# Side chains at the interface of a minibinder and a DUF1493 protein

The target, a DUF1493 family protein from Pseudomonas: MNKESVDYELLNDIVKCIQEVFEFSKDAFETLSLATDINRELGIEGDDANELMPEFFERFSINIDNYDPYRYFVPEGYDFFSFRRSKDRRGKIPITLGMLYMAAREKVWNTQELESVKFSPAPLYNCTSEIPLEDYKNNDK

The starting design, a 75-residue minibinder: SSTRPERTARAQLRREAWRLLDESGLSDEQWQRVNARAFERARELGAAAGVPVGSVEWVSLFREEIVRELRIALQ

Computed backbone of the complex, before any changes:
Amino acid sequence: MNKESVDYELLNDIVKCIQEVFEFSKDAFETLSLATDINRELGIEGDDANELMPEFFERFSINIDNYDPYRYFVPEGYDFFSFRRSKDRRGKIPITLGMLYMAAREKVWNTQELESVKFSPAPLYNCTSEIPLEDYKNNDK
Amino acid sequence: SSTRPERTARAQLRREAWRLLDESGLSDEQWQRVNARAFERARELGAAAGVPVGSVEWVSLFREEIVRELRIALQ
Repeated sequence: MNKESVDYELLNDIVKCIQEVFEFSKDAFETLSLATDINRELGIEGDDANELMPEFFERFSINIDNYDPYRYFVPEGYDFFSFRRSKDRRGKIPITLGMLYMAAREKVWNTQELESVKFSPAPLYNCTSEIPLEDYKNNDK
Repeated sequence: SSTRPERTARAQLRREAWRLLDESGLSDEQWQRVNARAFERARELGAAAGVPVGSVEWVSLFREEIVRELRIALQ
């Protein structure tokens, strides 16, 4: 199972779900990939993440027994960029479009499996070839 | 509650702040100083504008001041 390609019907539905909450800039959309960290690269955090994630889970009927939002998102407040005295964003696990895709496909948020995958960095919407799910060059490590 | 343009604007500001922080390479002490200066400035601006500390609007002011400090540090 090394060469799985992206199901664009599923992917497009996920992207539309995100677009209902946030407008993508042109450059963000053009570089969008399965490796895109929706927190760091799209700026989705705090109450805004709470607008998106419950809707995403419900729309795709995803089991969330193992989902912990505090692994990925910083609580809203002035401590967003706080130093060693409170959480900072560098201690958070990346949450990628690829993780959303796998969770929607599998119908479950399996934290360990999702976090173990090295997703393809290839542009999804500005490319003429099939995009693999995984980044095979780095995934073998 | 917020609108899609407001959420988008907050997301853009967060992206810029993280990008600059990642580029800055600040030590723990340098970051603490940047944070403290930005907090003080945001408190002053918020007070002048009637924006309570801790509000969503105030947090945006604070992020703007963080971005300002980081840009100066990178010049």

The site on the target combined a nonpolar patch at V21 and F22, exposed backbone from E41 to E45, acidic side chains including D48 and E51, and an aromatic and basic stretch from F80 to R89. Binder helix 1 supplied most of the interface, while helices 2 and 3 approached target F81 and F83. All structures and binding effects described here were predicted by computation, and none was measured.

Each variant was compared with the baseline, the best design up to that point. Mutations always refer to the binder.

## 1. R15L/F62M

Binder R15, in helix 1, had hydrogen-bonded to the backbone of target E41 and rested against E41 and L42. Binder F62, in helix 3, had no consistent target contact. Predicted affinity was higher with the pair, and both mutations entered the baseline.

L15 gave up the hydrogen bond but lay against target E41, L42 and G43, while M62 reached target F83. Binder R14 also gained a hydrogen bond to the backbone of target E45. Better nonpolar packing may explain the gain, though neither mutation can be credited alone.

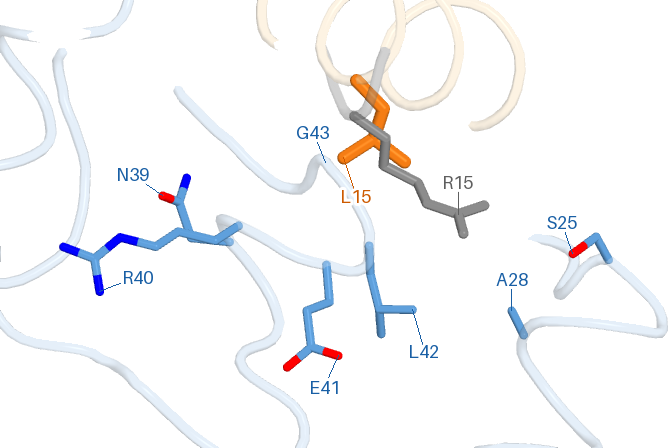
R15L near target E41, L42 and G43, with the old side chain in gray, the new one in orange and target residues in blue. Dashes in these pictures mark polar contacts in a single prediction; the text counts only contacts that most of the models share.

## 2. R4P

Near the start of helix 1, binder R4 had touched target F22, formed a salt bridge with E23 and hydrogen-bonded to the Q19 backbone. Proline gave higher predicted affinity and was carried forward.

P4 sat against target V21, F22 and E23, and binder R7 gained a salt bridge with target E51. Proline is often well tolerated in the first turn of a helix, where its rigid ring may have steadied this end of the interface.

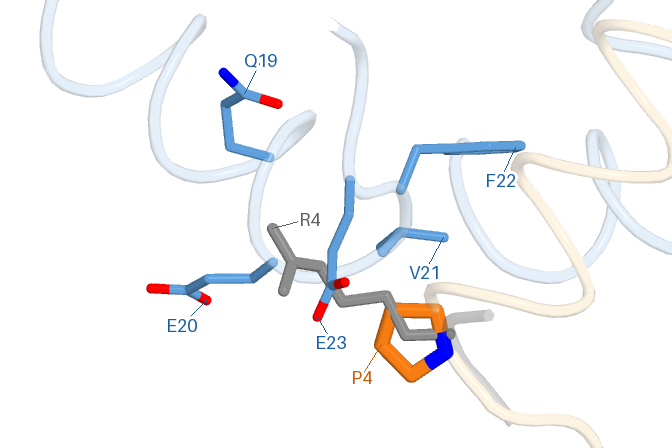
R4P beside target Q19, V21, F22 and E23.

## 3. W18N

The indole of binder W18, in helix 1, had spanned target N39, G43, E45 and R89. With asparagine, predicted affinity was lower, so W18 stayed.

N18 contacted only target R84, hydrogen-bonding to its backbone. A short polar side chain probably could not replace the broad surface of tryptophan, even with a new hydrogen bond.

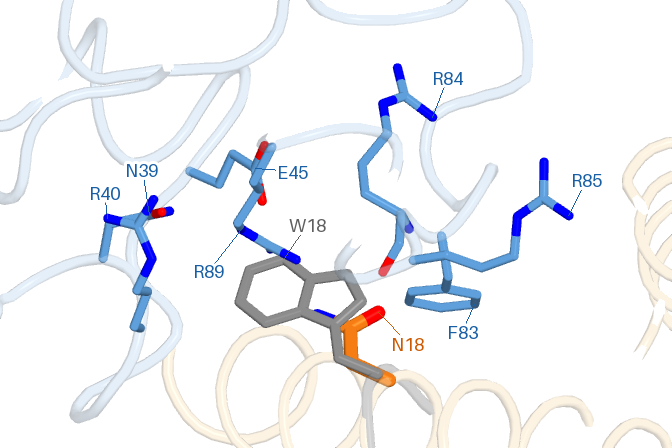
W18N among target N39, E45, R84 and R89.

## 4. R7K

Binder R7, in helix 1, had lain against target V21, F22, D48 and E51, with a hydrogen bond to the V21 backbone and a salt bridge to E51. Predicted affinity was much lower with lysine, and the baseline stood.

K7 kept the salt bridge and still touched target V21 and D48, but lost the backbone hydrogen bond and the F22 contact. Positive charge alone was apparently insufficient. The flat guanidinium group of arginine can donate hydrogen bonds in several directions while lying against a neighbouring surface, which lysine imitates poorly.

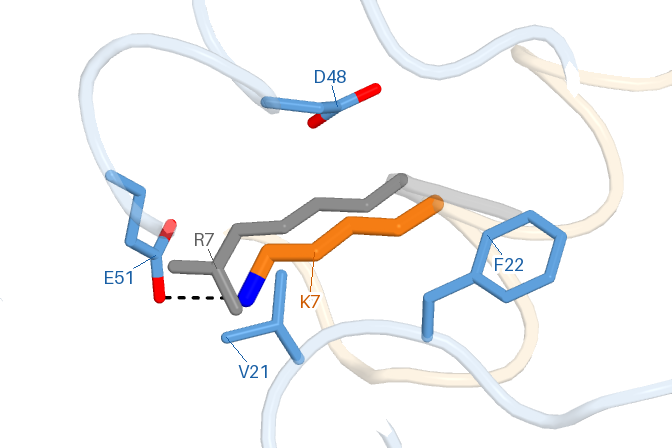
R7K with target V21, F22, D48 and E51.

## 5. L13F

In helix 1, binder L13 had nestled against target F81 and F83. This variant had much lower predicted affinity and was set aside.

F13 touched only target F83, and farther away binder P4 lost contact with target V21, F22 and E23. The larger, stiffer ring may have nudged the helix out of place. Aromatic neighbours do not guarantee room for another ring.

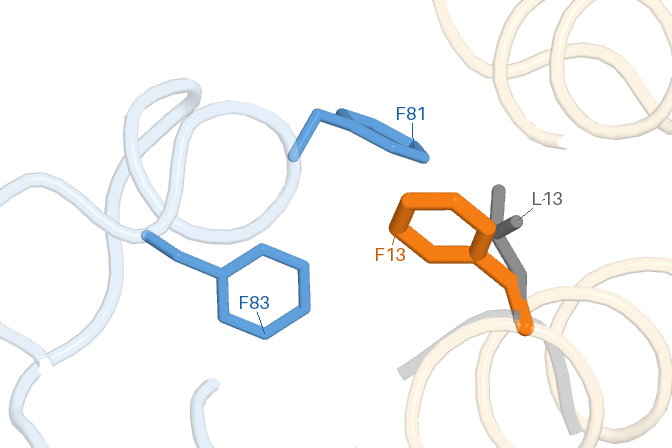
L13F next to target F81 and F83.

## 6. R10A/D28I

Binder R10, in helix 1, had formed a salt bridge with target D48 and touched F80. Binder D28, in helix 2, had paired with target R85 and K87. Together the mutations left predicted affinity much lower, and neither was kept.

The complex could not be modelled reliably, so no new contacts could be assigned. Removing complementary charges in separate parts of the site is a plausible cause, but the share of each mutation is unknown.

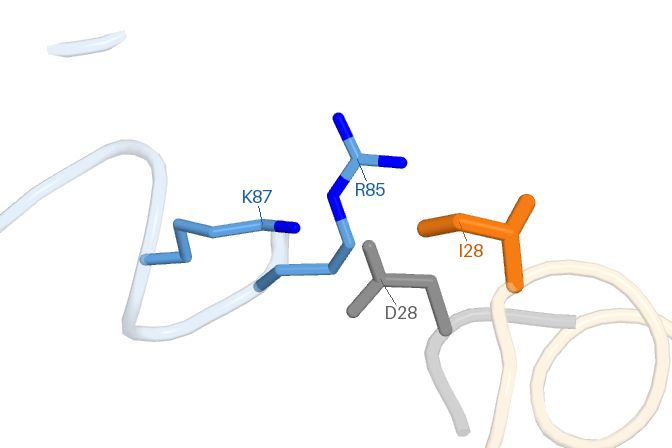
D28I near target R85 and K87, with the variant laid onto the baseline's pose.

## 7. R7M

This mutation replaced the helix 1 arginine that linked the target's V21 backbone and F22 to its acidic D48 and E51. Predicted affinity came out much lower, and R7 remained.

No dependable binding arrangement emerged. Methionine is long and flexible but lacks both the charge and the hydrogen-bond donors of arginine. Together with R7K, this suggested that the position depended on the guanidinium group itself.

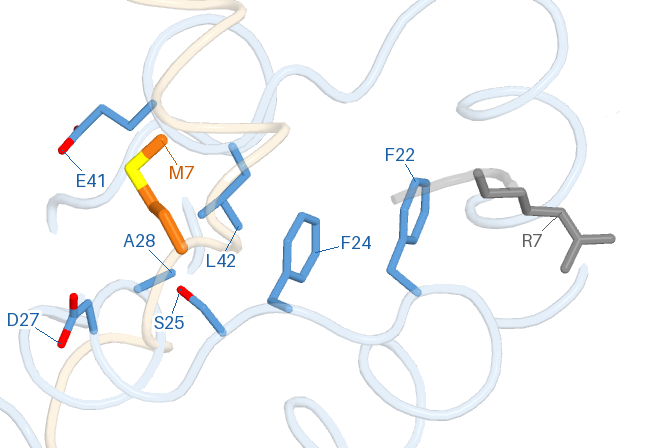
R7M superimposed on the baseline's pose, with target F22, F24, E41 and L42 among the residues drawn.

## 8. L13Y/N35M

Binder L13 had contacted target F81 and F83, while binder N35, in helix 2, had hydrogen-bonded to the F81 backbone and touched F83. The double mutation gave much lower predicted affinity and was dropped.

Y13 only grazed target F80, and M35 kept the F83 contact without the hydrogen bond. As with L13F, a ring at position 13 may have fitted poorly, although the change at 35 could also have contributed.

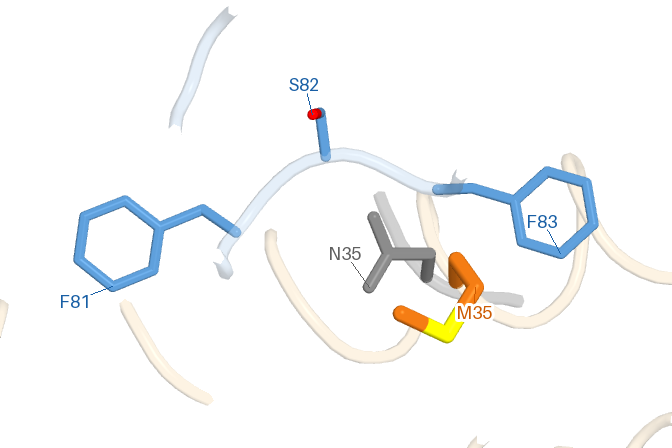
N35M beside target F81, S82 and F83.

## 9. D28P

Binder D28, early in helix 2, had made salt bridges with target R85 and K87. Predicted affinity was lower for the proline variant, leaving the baseline unchanged.

P28 touched target F83 instead. This nonpolar contact probably did not repay the loss of a negative charge facing basic residues, a reading also consistent with R10A/D28I.

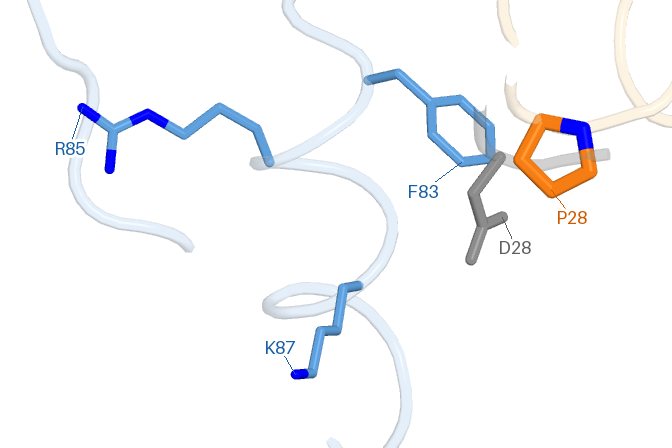
D28P with target F83, R85 and K87.

## 10. L21G

Late in helix 1, binder L21 had leaned on target R85. Removing its side chain made predicted affinity higher, and G21 joined the baseline.

The backbones of binder G21 and L26 now hydrogen-bonded to target R85. Binder D22 and R14 bonded to the backbones of target S86 and E45, respectively, although binder P4 and P5 lost some contacts. Glycine usually costs helix stability, but here it may have made room for the target's loop to settle closer.

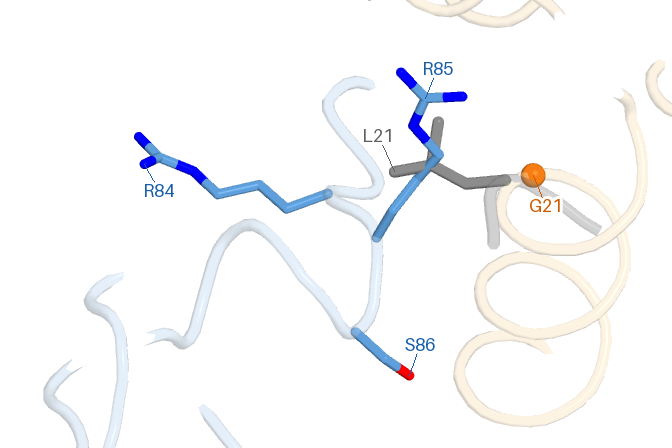
L21G beside target R84, R85 and S86.

## 11. L15Y

Binder L15, in helix 1, had covered target E41, L42 and G43. Tyrosine brought much lower predicted affinity and was not retained.

Y15 reached only target E41, and binder R14 lost its hydrogen bond to the backbone of target E45. The ring was probably too bulky to lie closely along this stretch.

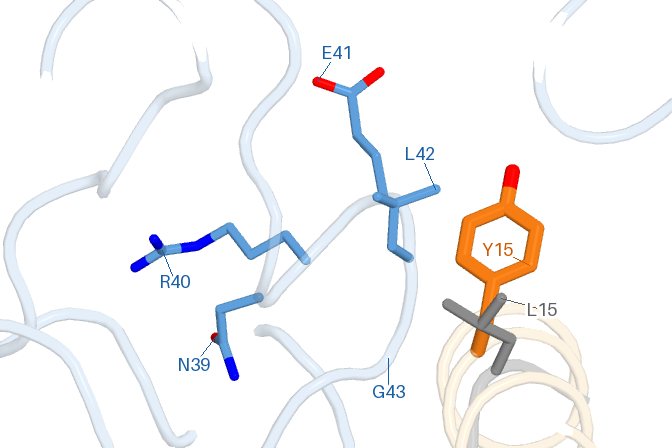
L15Y against target residues N39 to G43.

## 12. W31H

In helix 2, binder W31 had hydrogen-bonded to the backbone of target F83 and lain against R85. Predicted affinity was lower with histidine, so tryptophan stayed.

H31 touched target F83 and R84 without the hydrogen bond, and binder D28 traded its salt bridge with target R85 for one with R84. The smaller ring may have been unable to reach the backbone and support R85 at once.

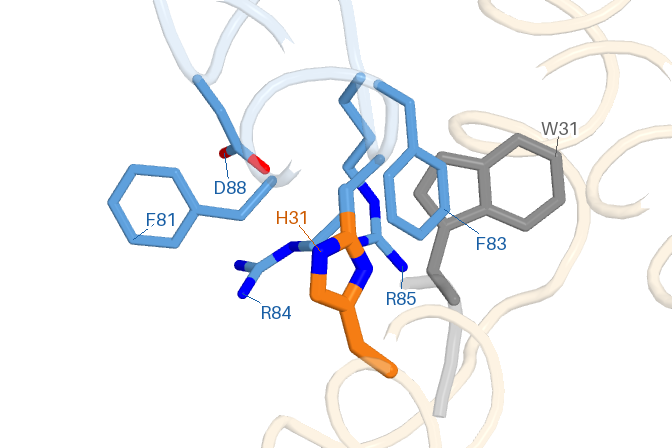
W31H among target F81, F83, R84 and R85.

## 13. W18Q/W31L

Binder W18 had contacted target G43, E45, F83 and R89, while binder W31 had engaged the target's F83 backbone and R85. Without both tryptophans, predicted affinity was much lower, and the baseline held.

The binder shifted on the target. Q18 merely brushed target R40, F83 and R84, and L31 met F81 and R84. Single replacements at each position had already been unfavorable, suggesting that both large rings helped seat the binder against this loop.

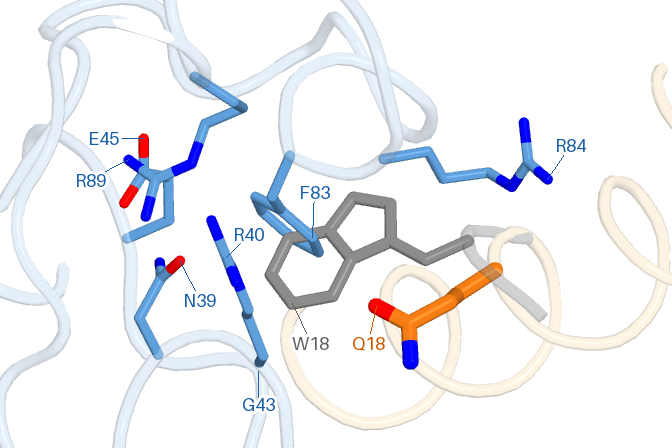
W18Q with target R40, G43, E45, F83, R84 and R89.

## 14. L15M

Methionine replaced the branched helix 1 leucine that had rested on target E41, L42 and G43. The result was lower predicted affinity, and L15 was kept.

M15 touched the same residues, so its own contacts did not explain the difference. Binder R14 again lost its bond to the backbone of target E45, as with tyrosine. Leucine's compact shape may have better supported that neighbouring interaction.

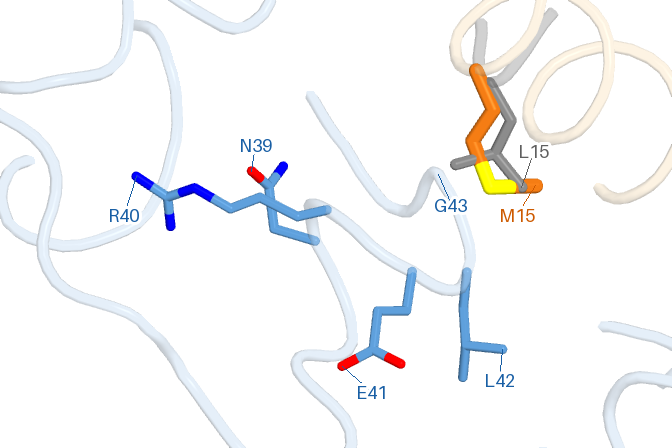
L15M near target E41, L42 and G43.

## 15. A11R

The methyl group of binder A11, in helix 1, had sat against target F22 and G43. Predicted affinity was much lower with arginine, which was discarded.

The variant could not be placed on the target with confidence. Alanine probably occupied a point of close approach, with no room for a long, charged side chain despite the acidic residues nearby.

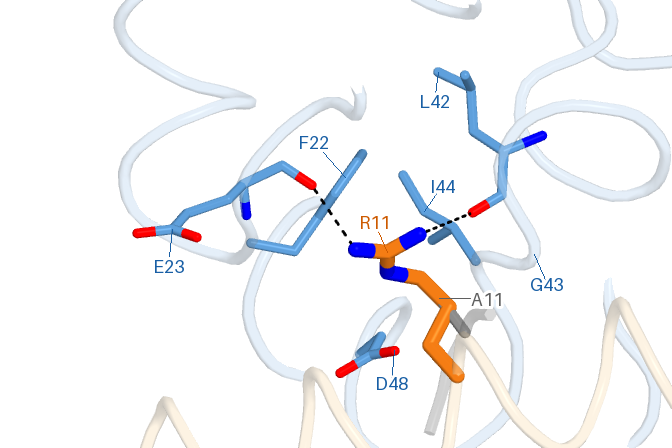
A11R among target F22, L42, G43, I44 and D48.

## 16. A11R/W58F

The same replacement of binder A11, which had faced target F22 and G43, was paired with a mutation of binder W58, a helix 3 residue with no persistent target contact. Predicted affinity was again much lower than the baseline's, and neither mutation was adopted.

The binding geometry remained uncertain. A11R alone had been enough to cause a large loss, so little could be inferred about W58F except that it offered no rescue.

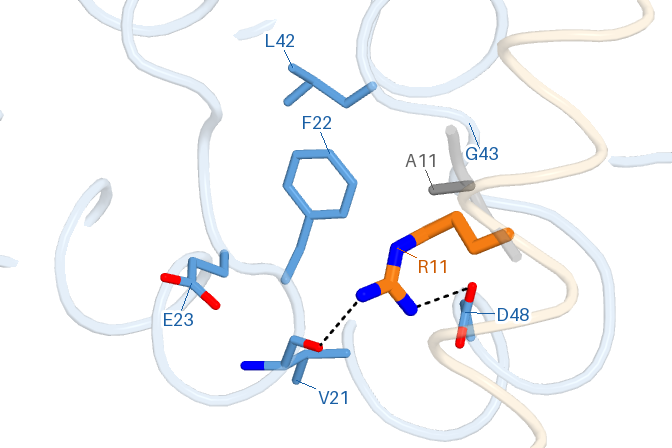
A11R in the double variant, with target V21, F22, L42 and G43.

## 17. G21N

Binder G21, in helix 1, had hydrogen-bonded through its backbone to target R85. Asparagine gave lower predicted affinity, so glycine remained.

N21 formed a hydrogen bond with target S86, but binder D22 lost its bonds to that residue, and the backbone bonds from binder positions 21 and 26 to target R85 disappeared. Like leucine, asparagine probably obstructed the close approach that glycine allowed.

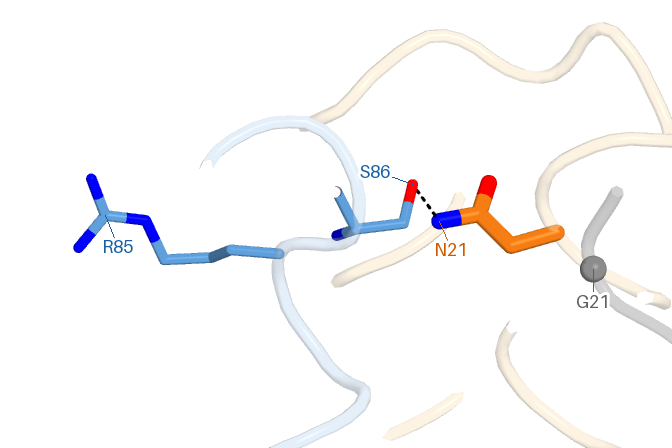
G21N beside target R85 and S86.

## What this target wants from a binder

The best design overall was variant 10, carrying R4P/R15L/L21G/F62M. Its predicted affinity was much higher than that of the starting design, and its interface was modelled with confidence.

Its sequence: SSTPPERTARAQLRLEAWRLGDESGLSDEQWQRVNARAFERARELGAAAGVPVGSVEWVSLMREEIVRELRIALQ

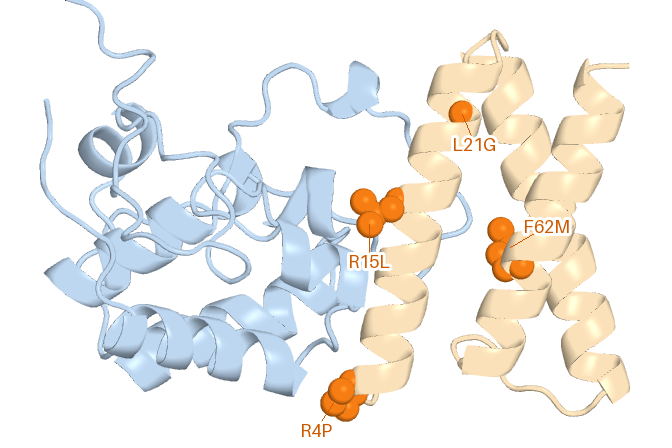
The whole final complex, with the target in pale blue, the binder in pale orange and side chains that differ from the start as orange spheres.

The predictions favored a helix 1 that presented arginines to the target's acidic patch. The clearest case was binder R7, which also bonded to the backbone of target V21. Binder R10 and R14 paired with target D48, though R10 was changed only in a double variant and R14 never. Around them, compact side chains were preferred: proline at 4, alanine at 11, and leucine at 13 and 15.

Against the target's aromatic and basic stretch, the predictions favored tryptophan at binder positions 18 and 31, aspartate at 28 facing target R85 and K87, and glycine at 21 to leave the backbone accessible. Binder M62 touched target F81 in the final model, but its separate contribution was unresolved.

The changes to avoid, by these predictions, were lysine or methionine at 7, added bulk at 11 or 21, aromatic rings at 13 or 15, methionine at 15, smaller replacements for the interface tryptophans, and loss of the negative charge at 28.